Interviewer: The target is a NADAR family protein, and the site is a stretch of helices and flanking loops. Its sequence is: MLRRSTCPPFAAEERATEPGLPGLRNDYPARISIGEVDYPSVAHAYWALSLARQEDHDAVASADSGAAAQEIAADAPRRDGWEHARTAVMTSLLRAKYDQHPELAEILLATNDATLLYEDVYSSFWGESGGRGRNWLGRLLELVRSELHTHRSGMPVL

Our starting minibinder has 85 residues: SEALRRAAEIVLEAARLALRGDPAGIEGRREELRRQVRAVEASGRYSREALRQYLDAVMLYFLEQHPDASQAHLLRVKRFINSVL

A model of the two together, with the target as the first chain:
Amino acid sequence: MLRRSTCPPFAAEERATEPGLPGLRNDYPARISIGEVDYPSVAHAYWALSLARQEDHDAVASADSGAAAQEIAADAPRRDGWEHARTAVMTSLLRAKYDQHPELAEILLATNDATLLYEDVYSSFWGESGGRGRNWLGRLLELVRSELHTHRSGMPVL
Amino acid sequence: SEALRRAAEIVLEAARLALRGDPAGIEGRREELRRQVRAVEASGRYSREALRQYLDAVMLYFLEQHPDASQAHLLRVKRFINSVL
């Protein structure tokens, strides 16, 4: 079976035969603009947008890192219906990131047709670890990758 | 193009069959997909890589709408597409 490859957070950059992919992580500090709001990373935006209250949103969006954003968000009320909205929200955030950061889009495109596995030991919905997990982040990264290819190739819009 | 639209429809049919656990139904679609892929390639408008990425996008877009889809469902449809391309 030909399987490429996990999309590991940081350590993969040290392998001689595979390029590191830290720019594809949600906590990578690639600022994104959503409407009139700027977020330090996808992780900041995701966790901030999950929250019911504006002041909780602003505290999370101002966090020092994606990990800090997640920790702050853990103690705050989630907006109603978040479990049904979160995949669509994440898709929109990933589209914005790779639209606003062409250099990261090139890194994503360089993965070609590989299956992307997003390593995450804490979320079995978003990530995959040791053969476990739904790997939604990997799937959505592959979707955005394919959208970028189809746009550049002149294929019809999906 | 007519062939490209039909190829996309066959991939969507395969994705639905994967969700229902019907591998024989997926297999039954192979020759028709091959025929449409050959017609698209004969047009000369798109590289094989562009066509594969387009069909992957069709499959991934559909499965994004199905939170119950598993990685195994995705890989089954990927193998189906790759078997023709």

How do they meet?

Designer: Mainly through the binder's third and fourth helices and the loop between them. All structures and binding outcomes here are predictions, with no measurements behind them.

Interviewer: Binder L74, in helix 4, rests against target R139. True or false: with L to H at position 74, the binder no longer binds as well as the starting design.

Designer: False; predicted binding is far better, and H74 carries forward. Histidine still lies against R139, while binder D56 gains a hydrogen bond to target S146, and the binder's P67 backbone gains one to target W136. A polar ring may suit this charged neighborhood better than leucine.

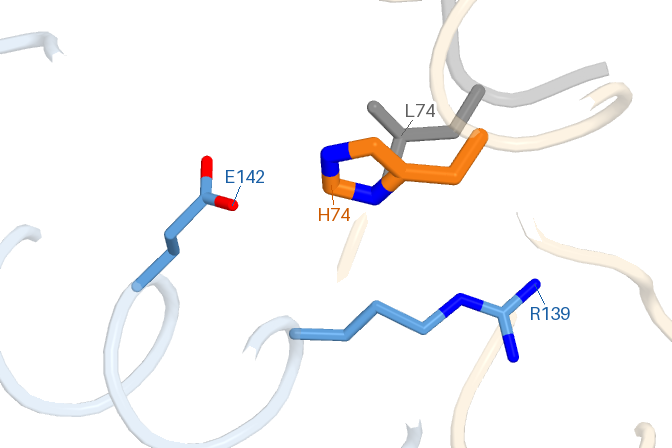
L to H at position 74, with the old side chain gray, the new one orange, and target R139 and E142 blue. The close-ups each come from a single predicted structure, whose polar contacts are dashed; only those that persist from model to model count as bonds in the text.

Interviewer: Next door, binder L75 grazes target T115. Claim: L to F at position 75 beats the best design so far. Agree or disagree?

Designer: Disagree; it is predicted to bind far worse. Phenylalanine contacts target F10 and T115, but binder K78 loses its hydrogen bond to T115. The ring may displace a more valuable polar contact.

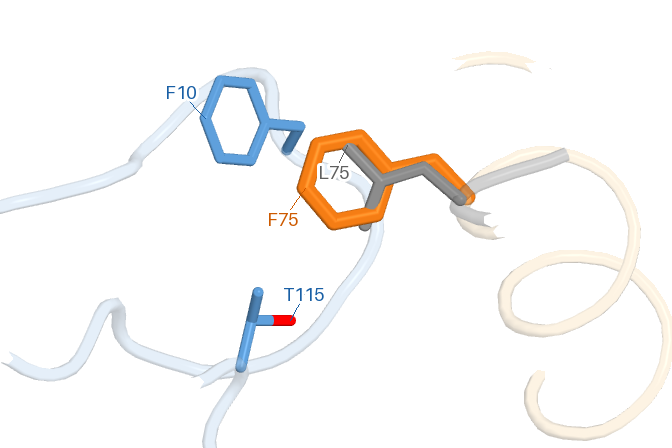
L to F at position 75, with target F10 and T115.

Interviewer: In the binder's loop, A69 hydrogen-bonds through its backbone to target R139. Does A to R at position 69 hurt binding?

Designer: Yes, predicted binding suffers badly, and no reliable pose emerges. Placing a long, positive side chain near the target's arginine probably causes repulsion or crowding.

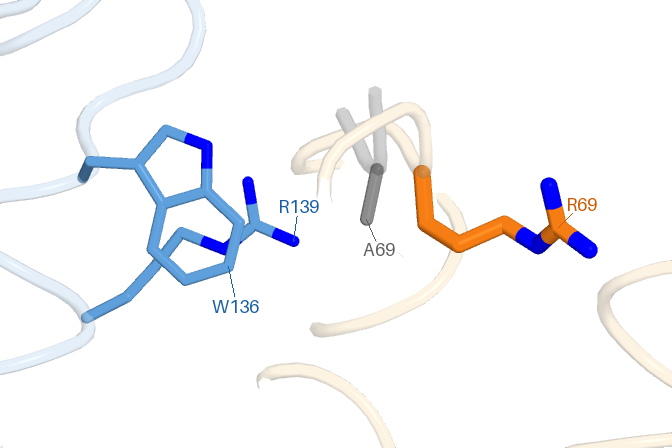
A to R at position 69, with target W136 and R139.

Interviewer: At that same alanine, does A to F at position 69 make a weaker or stronger partner?

Designer: Much weaker, the prediction suggests. The backbone bond to R139 survives and binder L63 gains contact with target W136, but the two hydrogen bonds that arrived with H74 disappear. The loop may accommodate bulk poorly.

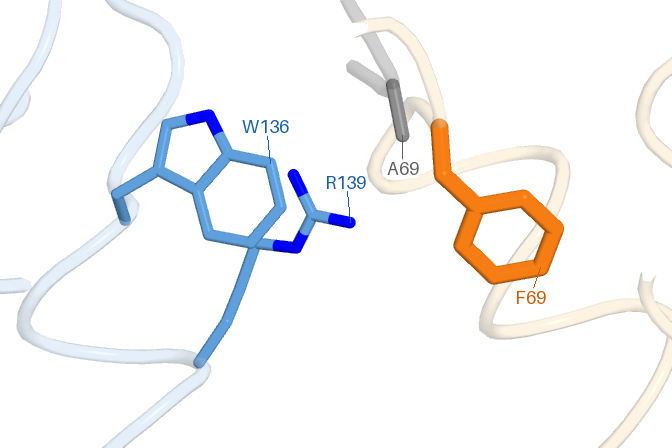
A to F at position 69, with target W136 and R139.

Interviewer: Binder R79, in helix 4, has no consistent target contact. Pick the word for binding with R to E at position 79: stronger or weaker?

Designer: Weaker, by a large predicted margin, with no dependable pose. The charge reversal may matter, but the contacts don't explain this result.

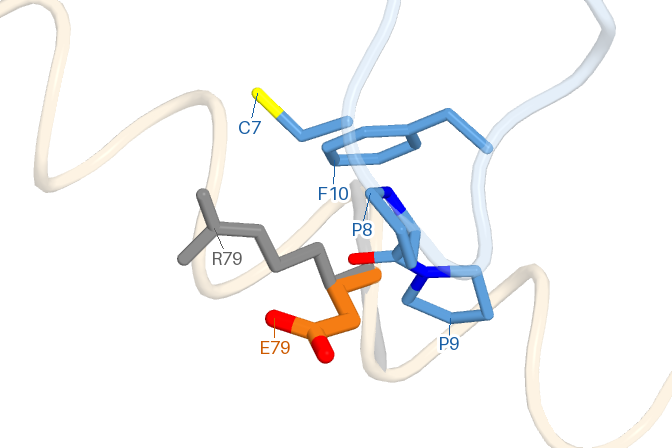
R to E at position 79, overlaid on the earlier pose beside target C7, P8, P9 and F10.

Interviewer: Binder A50, in helix 3, sits against target M155. Would A to Y at position 50 hurt the binder's grip?

Designer: Yes, it is expected to weaken it greatly. The mutant cannot be placed with confidence. Alanine probably allows a close approach to M155 that a large ring would block.

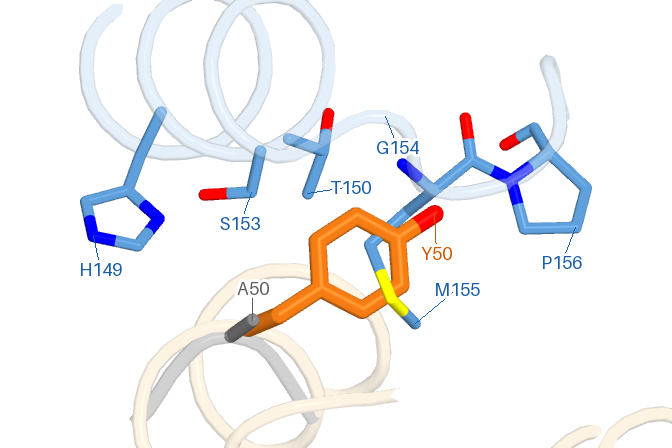
A to Y at position 50, overlaid on the earlier pose near target H149, T150 and M155.

Interviewer: Binder K78, in helix 4, hydrogen-bonds to target T115 and the D113 backbone, and forms a salt bridge with E142, though positive R145 is nearby. True or false: with K to E at position 78, binding falls below the best design so far.

Designer: True, far below in the prediction. The pose changes, and glutamate finds no steady partner. Its negative charge probably repels E142, and it cannot donate lysine's hydrogen bonds.

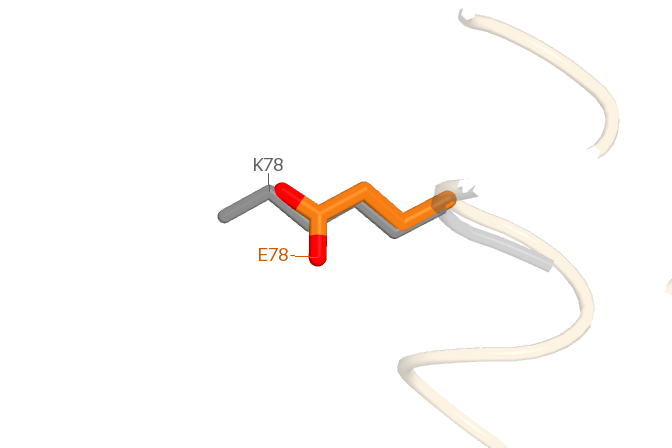
K to E at position 78, with the old binder overlaid on the new pose.

Interviewer: Binder R52, in helix 3, lies against target D113 and forms a salt bridge with it. Claim: R to L at position 52 makes a better binder. Agree or disagree?

Designer: Disagree; computed binding is much worse, and the pose is uncertain. Leucine offers aspartate neither an opposite charge nor a hydrogen bond, which likely explains the loss.

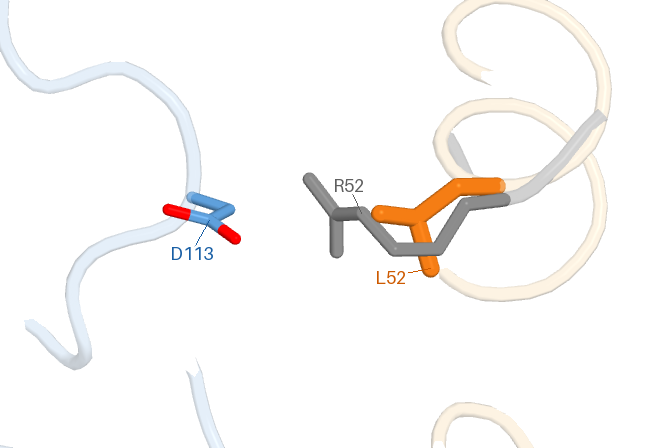
R to L at position 52, overlaid on the earlier pose beside target D113.

Interviewer: Binder E64, in helix 3, touches and hydrogen-bonds to target T91. Does E to F at position 64 hurt binding?

Designer: No, predicted binding is essentially unchanged, so the mutation isn't kept. Phenylalanine meets target T87, W136 and L140. Elsewhere, binder Q71 gains a hydrogen bond to target R139, while binder R52 loses its salt bridge. The gains and losses may cancel.

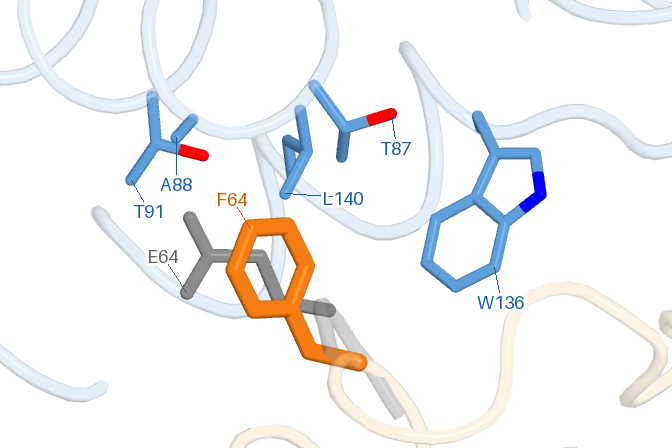
E to F at position 64, with target T87, T91, W136 and L140.

Interviewer: Y46, in a binder loop, leans on target M155. Is the mutant with Y to L at position 46 a weaker or stronger partner?

Designer: Far weaker, as modelled, with no trustworthy pose. Leucine is hydrophobic too, but may lack the reach and flat face that tyrosine offers methionine.

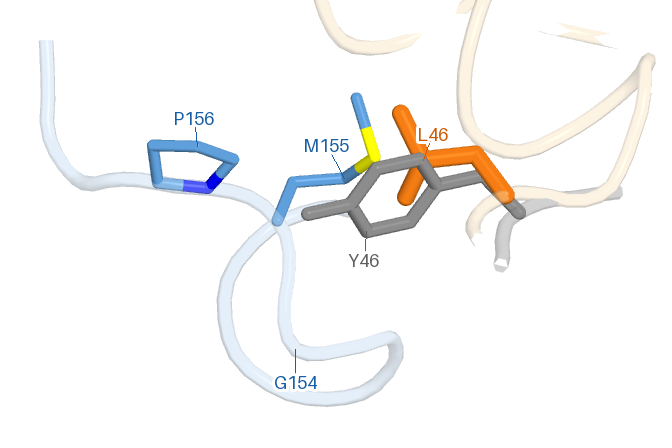
Y to L at position 46, overlaid on the earlier pose beside target G154, M155 and P156.

Interviewer: Binder Y54, in helix 3, nestles among target T150, M155, P156 and L158. Pick the word for Y to Q at position 54: stronger or weaker?

Designer: Weaker, and the predicted drop is large. No clear pose emerges. Smaller, polar glutamine probably cannot cover this largely nonpolar patch as an aromatic ring does.

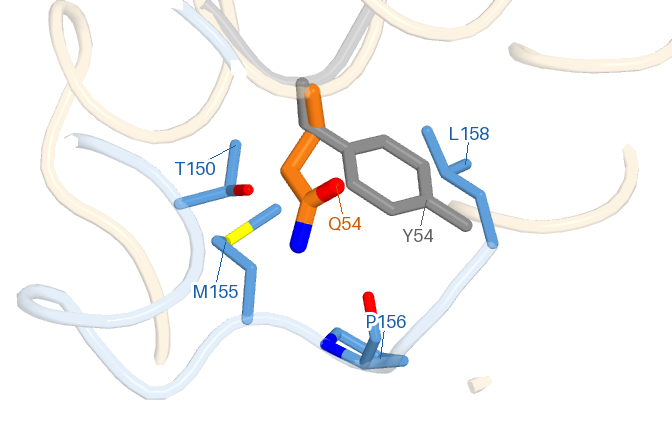
Y to Q at position 54, overlaid on the earlier pose among target T150, M155, P156 and L158.

Interviewer: Binder L63, also in helix 3, just brushes target W136. Would L to A at position 63 hurt the grip?

Designer: Yes, predicted binding weakens sharply, without a convincing pose. That light contact hardly explains it. Leucine might also support the binder's own fold.

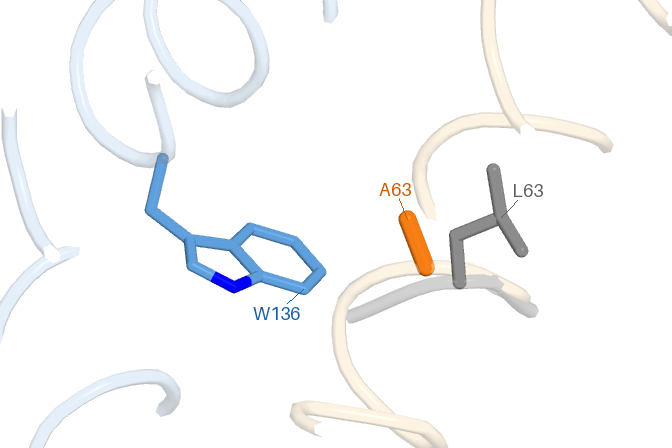
L to A at position 63, overlaid on the earlier pose beside target W136.

Interviewer: Back to binder K78 and its bonds to target D113, T115 and E142. True or false: with K to M at position 78, binding no longer matches the best design so far.

Designer: True; it is computed to be far worse, with no reliable placement. Methionine has similar length and removes any repulsion from R145, but cannot form lysine's polar bonds. Together with the glutamate mutant, this suggests the charged tip is what matters.

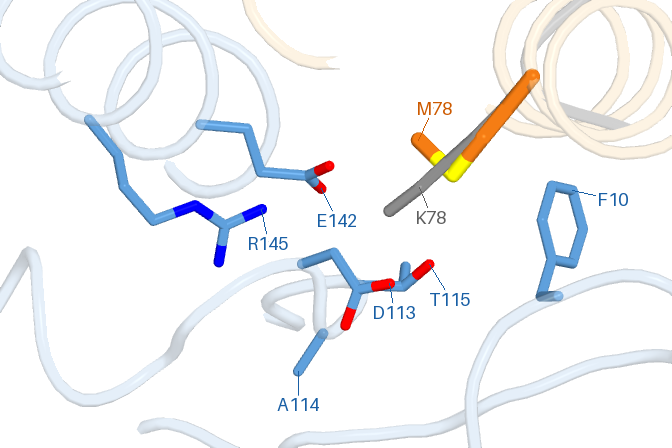
K to M at position 78, overlaid on the earlier pose near target D113, T115, E142 and R145.

Interviewer: Binder A69 still has its backbone bond to target R139. Claim: A to T at position 69 improves on the best design so far. Agree or disagree?

Designer: Agree; predicted binding is far better, and T69 joins H74. Threonine keeps the backbone bond and adds a side-chain hydrogen bond to R139. Binder D56 loses its bond to target S146, but also its closeness to like-charged E142. A small hydroxyl-bearing residue seems to fit where arginine and phenylalanine don't.

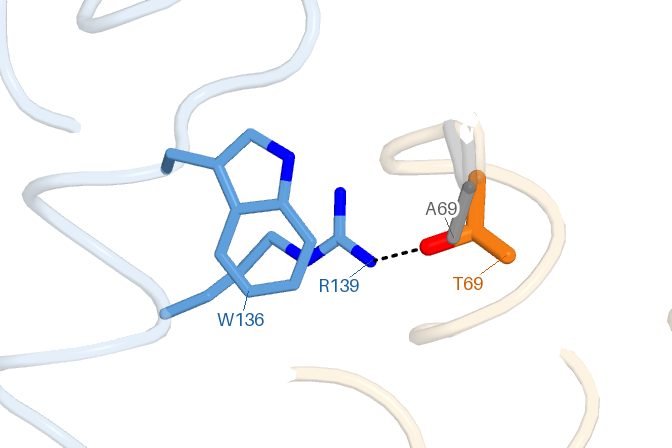
A to T at position 69, with target W136 and R139.

Interviewer: Binder N82, in helix 4, has no regular partner on the target. Does N to S at position 82 hurt binding?

Designer: No, modelled binding is about the same, and asparagine stays. Serine only skims target P9, so this exchange of small polar residues probably changes little at the interface's edge.

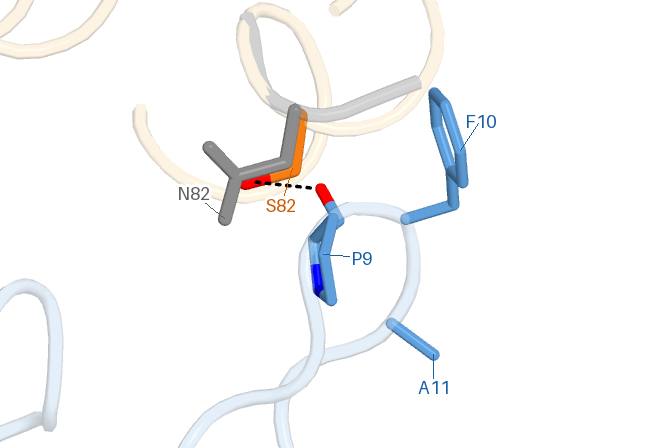
N to S at position 82, with target P9, F10 and A11.

Interviewer: Binder A57, in helix 3, touches target L158. Does A to K at position 57 make a weaker or stronger partner?

Designer: Much weaker, by prediction. Lysine makes no lasting contact, and hydrogen bonds vanish between binder Q53 and target S146, and between binder P67 and target R134. A long, charged side chain probably cannot fit here and shifts the binder.

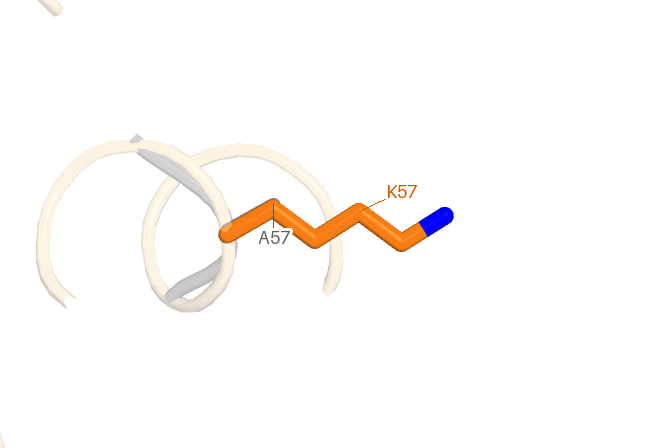
A to K at position 57, with the old binder overlaid on the new pose.

Interviewer: One helical turn along, binder L60 fits against target R139, E142 and L143. Which word suits L to Y at position 60: stronger or weaker?

Designer: Weaker, with a large computed loss. Tyrosine contacts target E142, L143 and S146, and both it and binder H74 gain hydrogen bonds to E142. However, binder Q53 loses its bond to the target's N112 backbone. The extra bulk may disturb the helix's seating more than the new bonds repay.

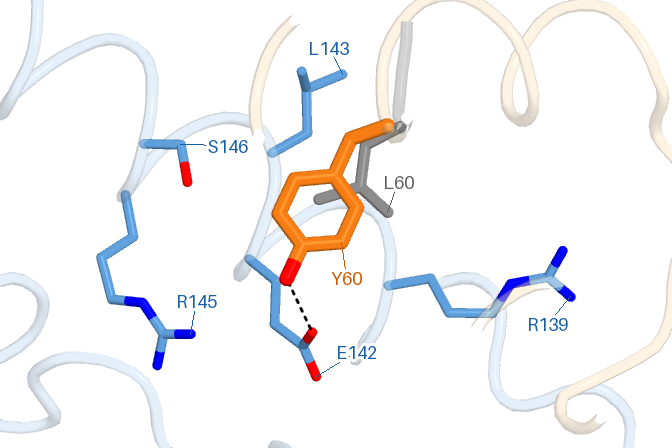
L to Y at position 60, with target R139, E142, L143 and S146.

Interviewer: Binder E64 still hydrogen-bonds to target T91. Would E to L at position 64 hurt the grip?

Designer: No, it is predicted to improve it, and L64 is kept. Leucine trades that bond for contact with target W136 and L140, while binder Q53 gains a backbone bond to target S146. This patch seems to welcome a nonpolar side chain. Phenylalanine reaches it without a net gain, so leucine may fit better, though that comparison lacks T69.

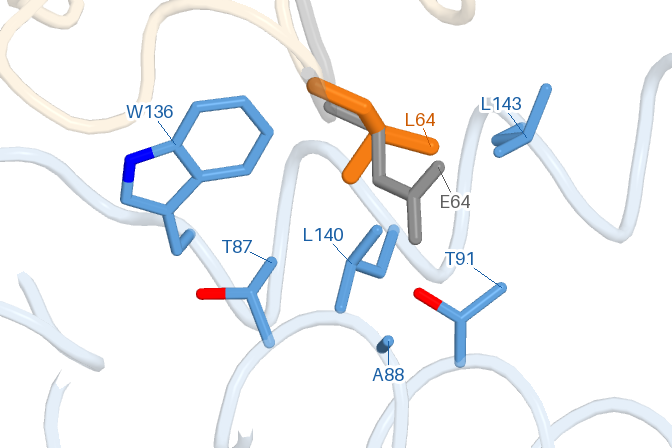
E to L at position 64, with target T91, W136 and L140.

Interviewer: Which design ranks best overall?

Designer: The one carrying L64, T69 and H74, predicted to bind far better than the start, with a confidently modelled interface: SEALRRAAEIVLEAARLALRGDPAGIEGRREELRRQVRAVEASGRYSREALRQYLDAVMLYFLLQHPDTSQAHHLRVKRFINSVL

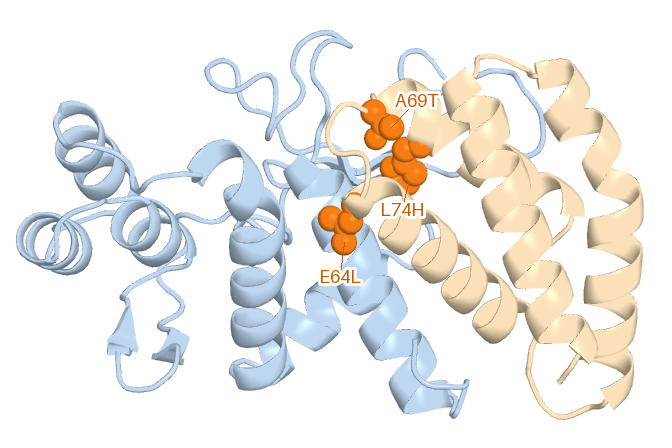
The final complex, with the target pale blue, the binder pale orange, and side chains that differ from the start as orange spheres.

Interviewer: What does this target want from a binder?

Designer: The predictions favor closely fitted nonpolar contacts along helix 3 and the preceding loop. That means aromatic binder residues at 46 and 54 against the target's M155 loop, small ones at 50 and 57, and leucines at 60 and 64 against the target helix bearing W136, L140 and L143.

They also favor polar partners around that strip: binder T69 and H74 for target R139, binder R52 for target D113, and binder K78 for target T115 and E142. Binder Q53 and Y61 add hydrogen bonds in the final model, though no mutant tests them.

They argue against bulky replacements at binder positions 50, 57, 60, 69 and 75, and against losing the positive charge at 52 or 78. They also favor keeping binder L63 and R79, since a residue with little target contact is not necessarily free to change.